Designing a nanobody against a Burkholderia phage tail assembly protein

A helical phenylalanine is the only aromatic residue at the site considered here on the target, a phage tail assembly protein from Burkholderia. The rest of the site mixes charged side chains with small or aliphatic ones, mostly on helices. The binder is a nanobody, a single antibody domain. Every structure and binding outcome below comes from prediction, and none has been measured.

Target sequence, possibly one domain of the protein: MTDHDNTAPAAPEHPETLTLVLRKPIQMKGDTVAYSQLELREPTVDELDRSLKAGDTSLANNAALIAFITGIPVQAVRNLGKRDFEEAVTYLQGF

Starting nanobody: QVQLQESGGGLVQPGGSLRLSCAASGTGASLYYAGWYRQAPGKERELVASIKSDDSTKYAESVEGRFTISRDNVKNTLYLQMNSLKPEDTAMYYCRDNIFESWGQGTQVTVSS

Predicted complex (target, then binder):
Amino acid sequence: MTDHDNTAPAAPEHPETLTLVLRKPIQMKGDTVAYSQLELREPTVDELDRSLKAGDTSLANNAALIAFITGIPVQAVRNLGKRDFEEAVTYLQGF
Amino acid sequence: QVQLQESGGGLVQPGGSLRLSCAASGTGASLYYAGWYRQAPGKERELVASIKSDDSTKYAESVEGRFTISRDNVKNTLYLQMNSLKPEDTAMYYCRDNIFESWGQGTQVTVSS
């Protein structure tokens, strides 16, 4: 190796949008439509405020926030695998 | 819990107009992704109109050009303006919030001919 690249380049700035491809698609019970990815972006203050009022736990609030941003029903969002859910939350918290 | 309450239905002549309202309440209530559905006797409930957070809209072909969905985020209210009503528009009309999957109790629209 002839360059000084042993360190990865600095991570790019936090992207304004993220398409998060799910490890396992999520689906509403009885729905023929499955969701294979989340289209995420910076939340508005209104979305944040309403999500903080949506439930009694940070998990419920974050599920509502993802639902508000993506349009995916909250019950389908609650079917996310833990790893995909945590990736989404981490991205949203980076703003 | 999101609660939805429809109003504005009634009896109207063919060619007439009605404006339906749907008030959303409850902790965390929103109408970012919401719609109007209707169910006529003996038929399945069908989508009439929907609206997304970016204000884009979708209409059933049978109502396009005659019905207009809109939203007031300050009042937490969804509207359906129904013009040029026809007897086949007779149905129970329901408001739905797609995020929490909440339904209102419905408001009856009857177009007499």

Numbering runs sequentially along each chain rather than following an antibody scheme. At the start, the binder's CDR1 loop meets target Asp46, Glu47, Arg50, Lys53, Phe68, Ile69 and Gly71, and framework Asn76 hydrogen-bonds to target Arg50. Its CDR3 loop lies against target Met28, Ala67, Phe68, Gly71, Pro73 and Val74. Each design makes one substitution in the current lead, the best binder so far, and is compared with it.

1. If Glu101 to Asp is made in CDR3, the binder is predicted to bind the target far worse. Glu101 rests against target Met28 and Pro73, whereas the Asp variant has no reliable placement on the target. Aspartate keeps the charge but is one methylene shorter, which suggests that reach matters at these nonpolar neighbours. The starting design remains the current lead.

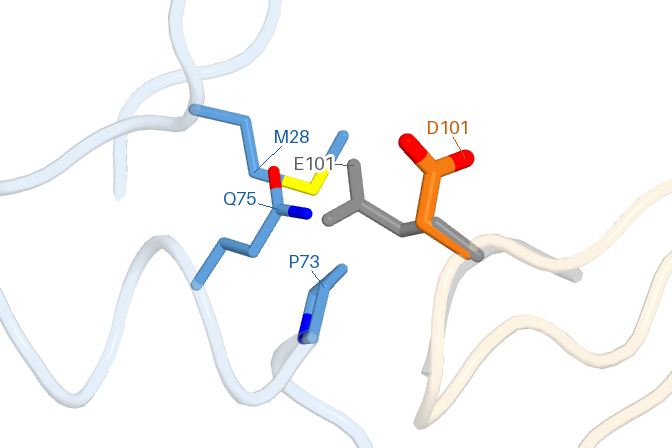
Glu101 to Asp near target Met28, Pro73 and Gln75, with the old side chain gray, the new one orange and target residues blue. Dashes in these pictures mark polar contacts in a single prediction; the discussion ignores those that don't recur across predictions.

2. In predicted binding, the Ser30 to Asp variant is severely impaired. This CDR1 serine only grazes target Arg50 and Phe68, and with aspartate the complex cannot be modelled with confidence. An acid might seem a natural partner for arginine, but a larger, charged group may be hard to accommodate beside the phenylalanine ring. Ser30 stays.

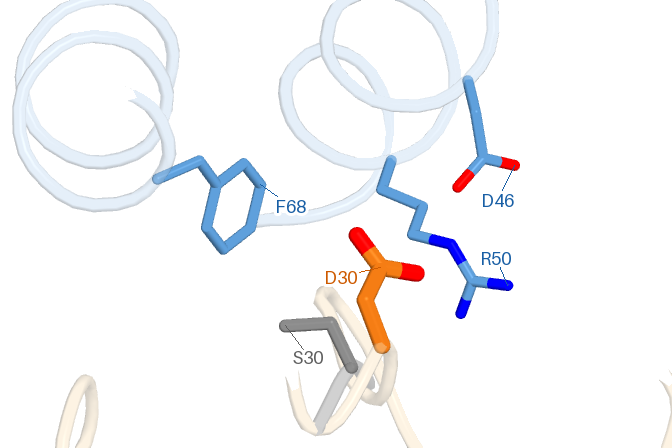
Ser30 to Asp, overlaid on the earlier design's pose, with target Asp46, Arg50 and Phe68.

3. Predicted binding with Glu101 to Gly worsens sharply. Glycine has no side chain to lay against target Met28 and Pro73, and no dependable pose emerges. As with aspartate, lost reach is a plausible cause, and glycine may also loosen CDR3. The current lead is unchanged.

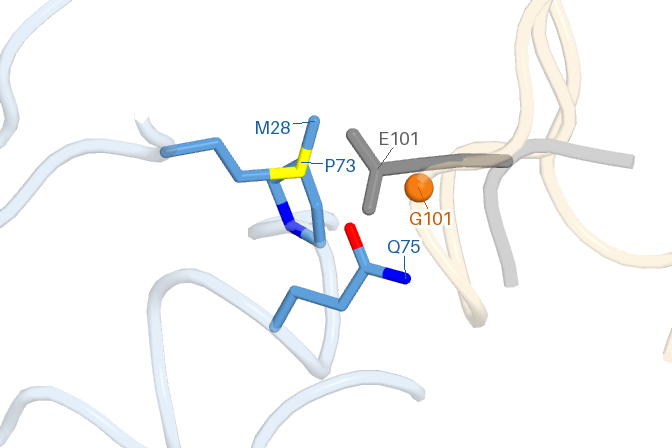
Glu101 to Gly, with target Met28, Pro73 and Gln75.

4. A CDR3 substitution, Phe100 to Trp in the binder, strengthens predicted binding to the target. Phenylalanine contacts target Phe68 and Val74; tryptophan keeps both and also reaches Ala54 and Ala64. Small alanine side chains leave room on a helix surface, and the broader indole ring probably fills that nonpolar space more fully. CDR1 adjusts too. Binder Gly28 gains a backbone-to-backbone hydrogen bond with target Lys53, and binder Tyr32 gains a hydrogen bond to the backbone of target Asp46, while binder Thr27 stops packing against Lys53. This design becomes the current lead.

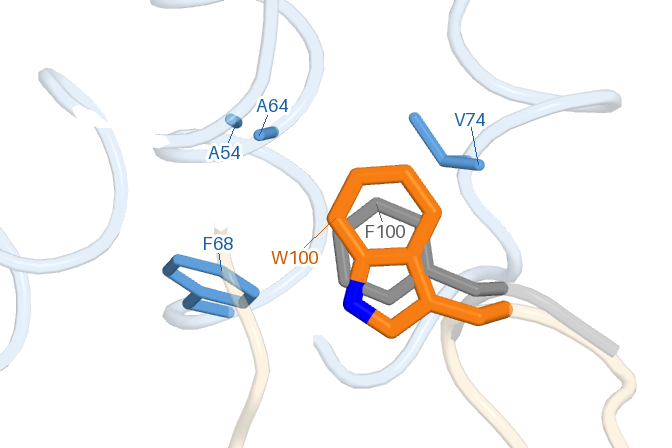
Phe100 to Trp, with target Ala54, Ala64, Phe68 and Val74.

5. In this model, Thr27 to Gly appears to leave the binder better at binding the target. Both the old and the new CDR1 residue merely brush target Lys53 and Ala54, so the contacts do not explain the gain. Glycine's backbone freedom might help neighbouring Gly28 settle against the target, though that is conjecture. The design, carrying Gly27 and Trp100, becomes the current lead.

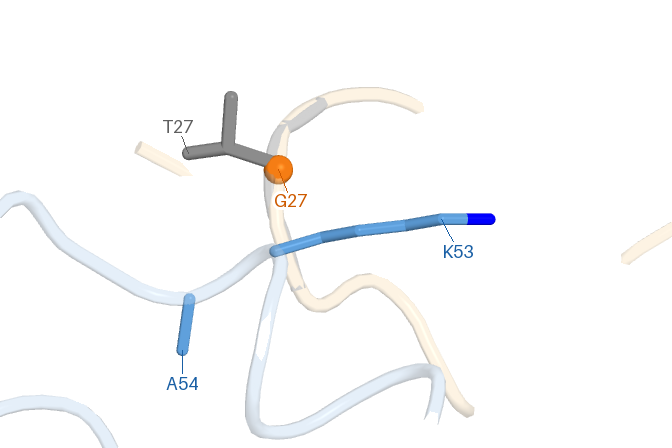
Thr27 to Gly, with target Lys53 and Ala54.

6. If Gly28 to Trp is made in CDR1, the binder is expected to bind much more weakly. Gly28 hydrogen-bonds to target Lys53, backbone to backbone, and the Trp variant finds no convincing fit. Such a bond brings the two main chains close, probably leaving little room for an indole. The loop may also need a conformation that glycine adopts most easily. Gly28 is kept.

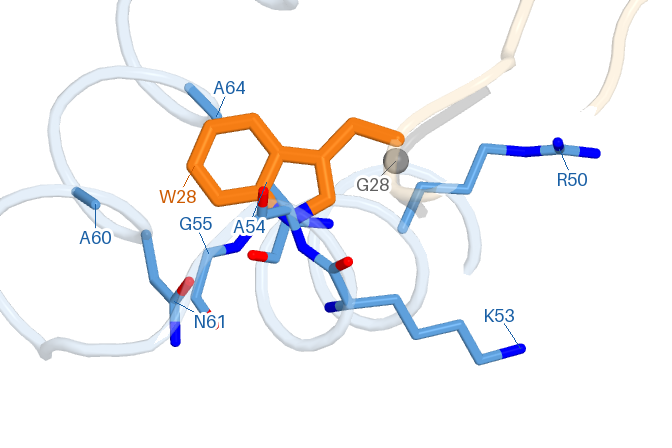
Gly28 to Trp, superimposed on the earlier design's pose, among target residues including Arg50, Lys53, Ala54 and Ala64.

7. As far as modelled binding goes, the Tyr32 to Asp variant is heavily impaired. This CDR1 tyrosine hydrogen-bonds to the side chain of target Asp46 and the backbones of Asp46 and Glu47, and it packs against Glu47, Arg50 and Phe68. With aspartate, the binder's position becomes uncertain. The short side chain is unlikely to span those partners, and it brings negative charge toward an acidic patch. Tyr32 stays.

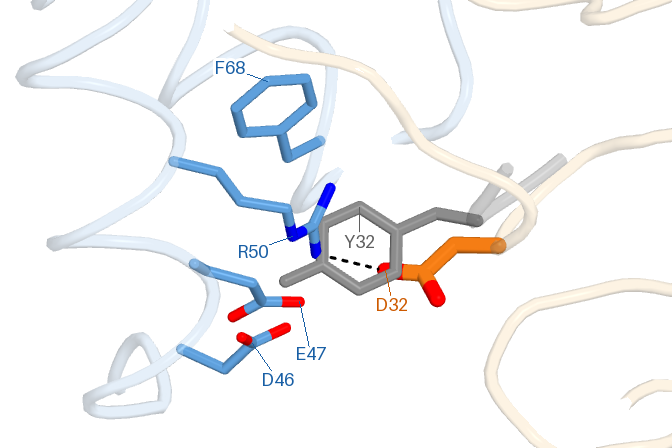
Tyr32 to Asp, with target Asp46, Glu47, Arg50 and Phe68.

8. Computed binding with Ser30 to Asn worsens. In the current lead, Ser30 sits against target Phe68; asparagine keeps that contact and adds one with Arg50. Touching more of the target is therefore no guarantee of improvement, and the contacts alone do not account for the loss. Together with the aspartate result, it suggests a space best suited to a small residue. The current lead stands.

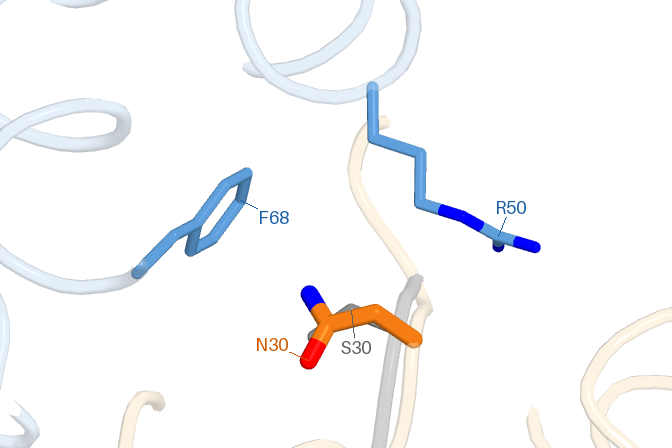
Ser30 to Asn, with target Arg50 and Phe68.

9. A CDR3 substitution, Ile99 to Leu in the binder, greatly weakens predicted binding. Ile99 nestles against target Ala67, Phe68 and Gly71, and its backbone hydrogen-bonds to that of Val74. The Leu variant yields no trustworthy pose. Leucine has the same size and a similar hydrophobicity but branches farther from the backbone. Isoleucine's branch at the beta carbon may both fit this surface and favor the extended backbone suited to that hydrogen bond. Ile99 is retained.

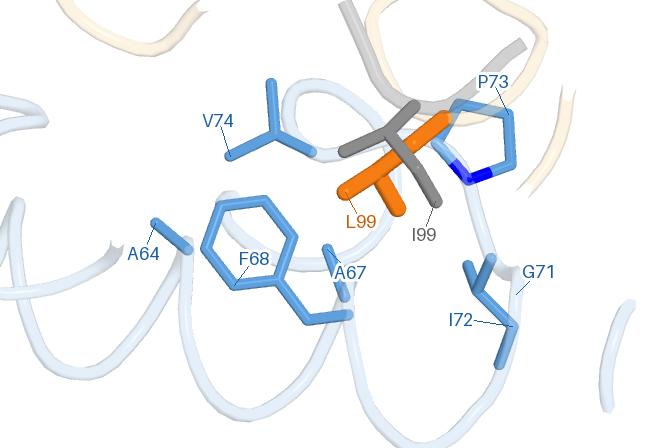
Ile99 to Leu, overlaid on the earlier design's pose, with target residues including Ala67, Phe68, Gly71 and Val74.

10. In this model, Ser30 to Pro appears to leave the binder far worse at binding the target. Serine's contact with target Phe68 gives way to a complex with no well-defined arrangement. Proline is compact, but its ring restricts the backbone and removes the amide hydrogen, which could distort CDR1 between the bonding residues Ala29 and Tyr32. Serine stays.

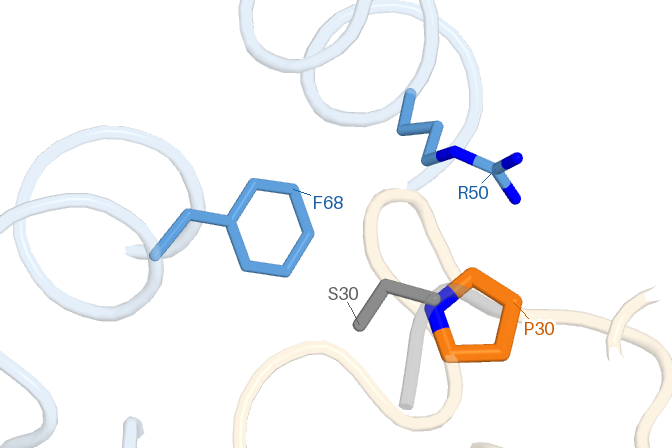
Ser30 to Pro, placed on the earlier design's pose, with target Arg50 and Phe68.

11. If Tyr33 to Pro is made in CDR1, the binder is predicted to bind far less well. Tyr33 hydrogen-bonds to the backbone of target Ile69 and lies against Gly71, where the lack of a side chain lets a ring approach closely. The Pro variant cannot be placed reliably. Losing the ring and its hydroxyl may be explanation enough, although proline could also strain the binder's backbone. The current lead is unchanged.

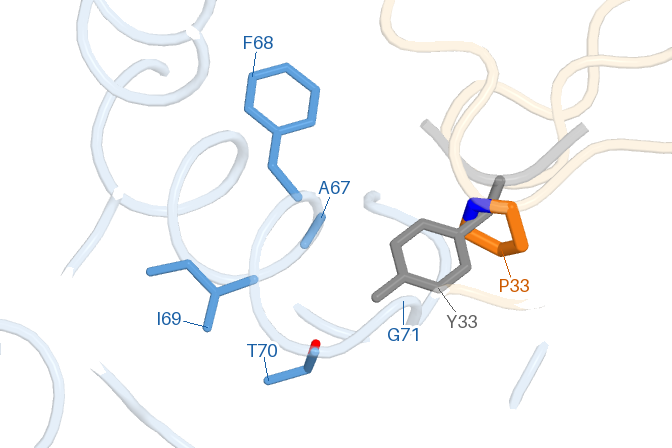
Tyr33 to Pro, with target Ala67, Phe68, Ile69, Thr70 and Gly71.

12. In expected binding, the Ala29 to Asp variant is badly impaired. Ala29, in CDR1, hydrogen-bonds through its backbone to target Arg50, and the Asp variant gives no credible pose. Aspartate could in principle make the same backbone bond, so the contact offers no direct explanation. A larger, charged side chain may disturb the shape of the loop itself. Ala29 is kept.

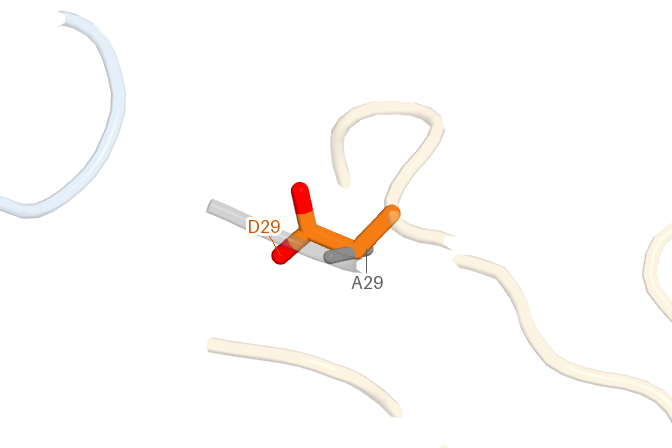
Ala29 to Asp, with no target residue close enough to be drawn.

13. Modelled binding with Ile99 to Met falls steeply. Isoleucine's packing against target Ala67, Phe68 and Gly71 and its backbone bond to Val74 give way to an uncertain pose. Methionine is hydrophobic, but long, flexible and unbranched. Like leucine it lacks the beta branch, which supports the inference that this position depends on shape. Ile99 stays.

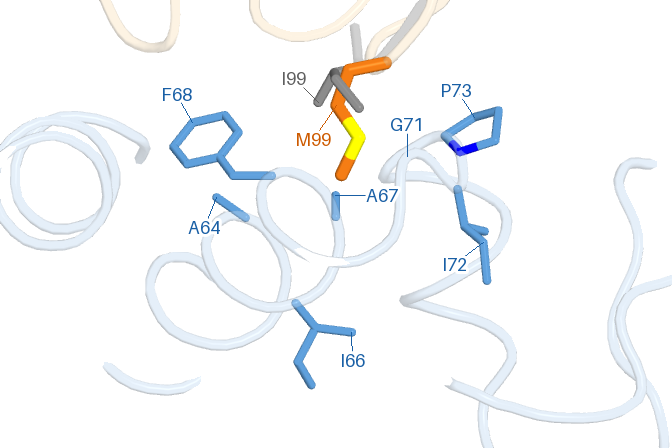
Ile99 to Met, superimposed on the earlier design's pose, with target residues including Ala67, Phe68, Gly71 and Pro73.

14. A CDR3 substitution, Glu101 to Leu in the binder, weakens predicted binding. In the current lead, Glu101 packs only against target Pro73, while leucine contacts both Pro73 and Met28. Leucine preserves a bound pose, as aspartate and glycine did not in the starting design, which fits a need for enough side chain to reach this patch. The contacts do not reveal why glutamate still does better; its charged tip may simply suit a partly exposed position. Glu101 is retained.

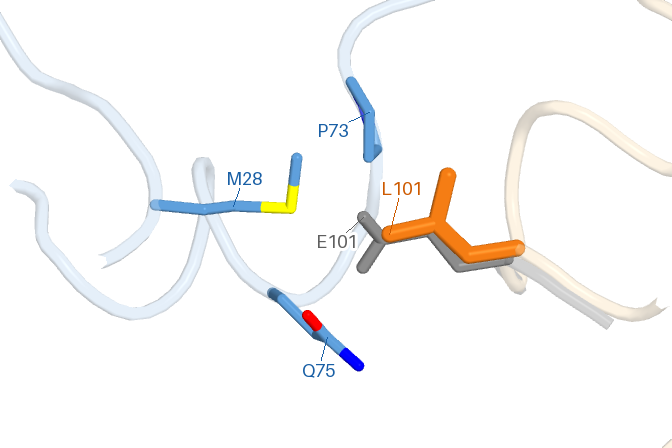
Glu101 to Leu, with target Met28, Pro73 and Gln75.

15. In this model, Trp100 to Tyr appears to leave the binder much worse at binding the target. Trp100 covers target Ala54, Ala64, Phe68 and Val74, whereas the Tyr variant has no dependable placement. Like the original phenylalanine, tyrosine offers a smaller ring, and it may also push a hydroxyl into nonpolar surroundings without a partner. Tryptophan stays.

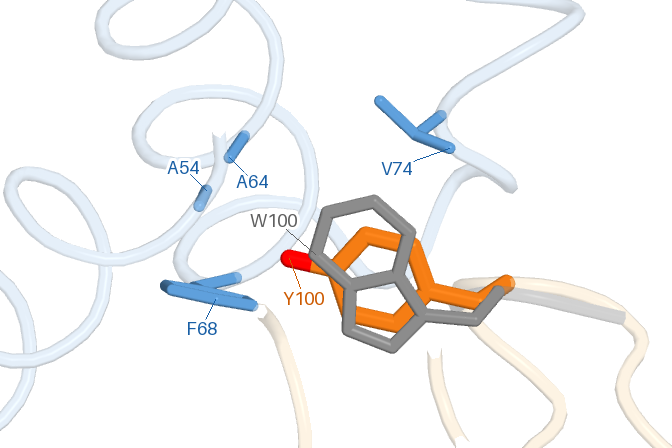
Trp100 to Tyr, overlaid on the earlier design's pose, with target Ala54, Ala64, Phe68 and Val74.

16. If Tyr32 to Asn is made, the binder is expected to bind far worse. Tyrosine bonds to target Asp46 and Glu47 while packing against Glu47, Arg50 and Phe68; with asparagine, no clear pose is found. Because asparagine is neutral, charge repulsion cannot be the common cause of this loss and the one with aspartate. The missing ring and shorter reach would explain both. The current lead stands.

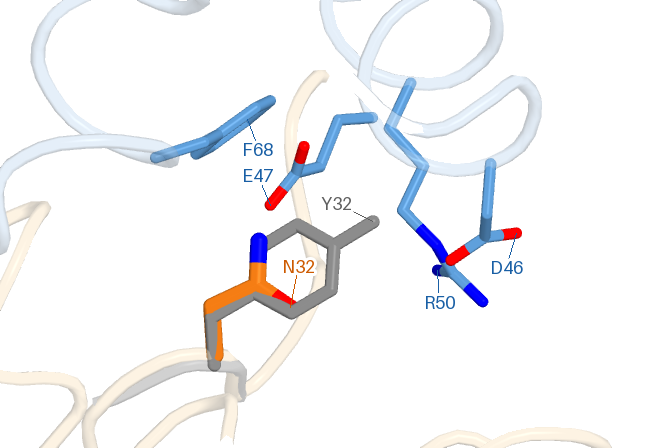
Tyr32 to Asn, with target Asp46, Glu47, Arg50 and Phe68.

17. In predicted binding, the Tyr33 to Ala variant is strongly impaired. Alanine loses the hydrogen bond to the backbone of target Ile69 and only skims Gly71. Elsewhere, binder Tyr32 gains a hydrogen bond to target Arg50, and binder Ser30 no longer packs against target Phe68. Alanine imposes none of proline's backbone restrictions, so the two results together point to the tyrosine side chain itself. Tyr33 is kept.

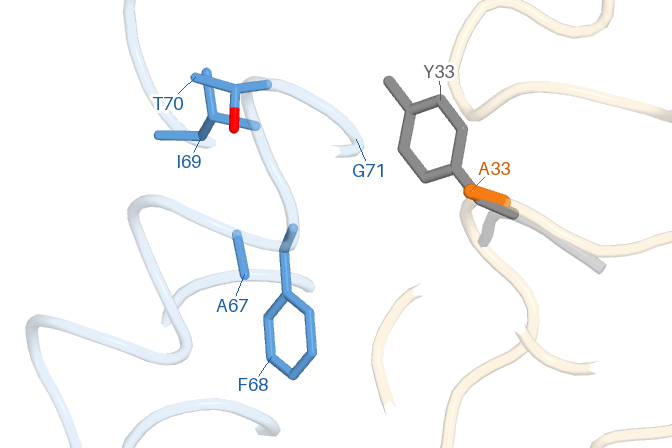
Tyr33 to Ala, with target Ala67, Phe68, Ile69, Thr70 and Gly71.

The best binder overall is design 5, which carries Phe100 to Trp and Thr27 to Gly. It is predicted to bind far better than the starting nanobody, and its interface is modelled with confidence.

Final nanobody: QVQLQESGGGLVQPGGSLRLSCAASGGGASLYYAGWYRQAPGKERELVASIKSDDSTKYAESVEGRFTISRDNVKNTLYLQMNSLKPEDTAMYYCRDNIWESWGQGTQVTVSS

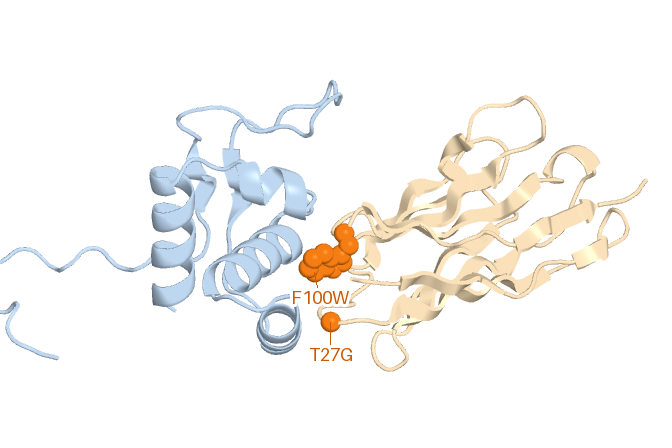
The whole final complex, with the target pale blue, the binder pale orange and the side chains that differ from the start as orange spheres.

For this target, the predictions favor a binder that surrounds Phe68, here with Ser30, Tyr32, Ile99 and Trp100. In CDR3, they favor a broad tryptophan ring at position 100 to cover target Ala54, Ala64 and Val74 as well. They also favor beta-branched isoleucine at 99, against target Ala67 and Gly71, and glutamate at 101, reaching target Pro73.

In CDR1, they favor tyrosines at 32 and 33, whose rings pack while they hydrogen-bond to the target's Asp46 and Glu47 and to its Ile69 backbone, respectively. The preceding stretch does best with small residues: Gly27, Gly28, Ala29 and Ser30. Its backbone bonds to target Lys53 and Arg50, and the binder's framework Asn73 and Asn76 also hydrogen-bond to Arg50, though neither was varied.

The predictions argue against bulk at binder position 28, aspartate at 29 or 30, asparagine or proline at 30, and replacing either tyrosine with a small residue or shortening Glu101. Leucine at 101 is disfavored despite its added contact. Even conservative-looking exchanges, such as leucine or methionine at 99 and tyrosine at 100, carry a large predicted cost, which suggests that this surface selects for side-chain shape as well as chemical class.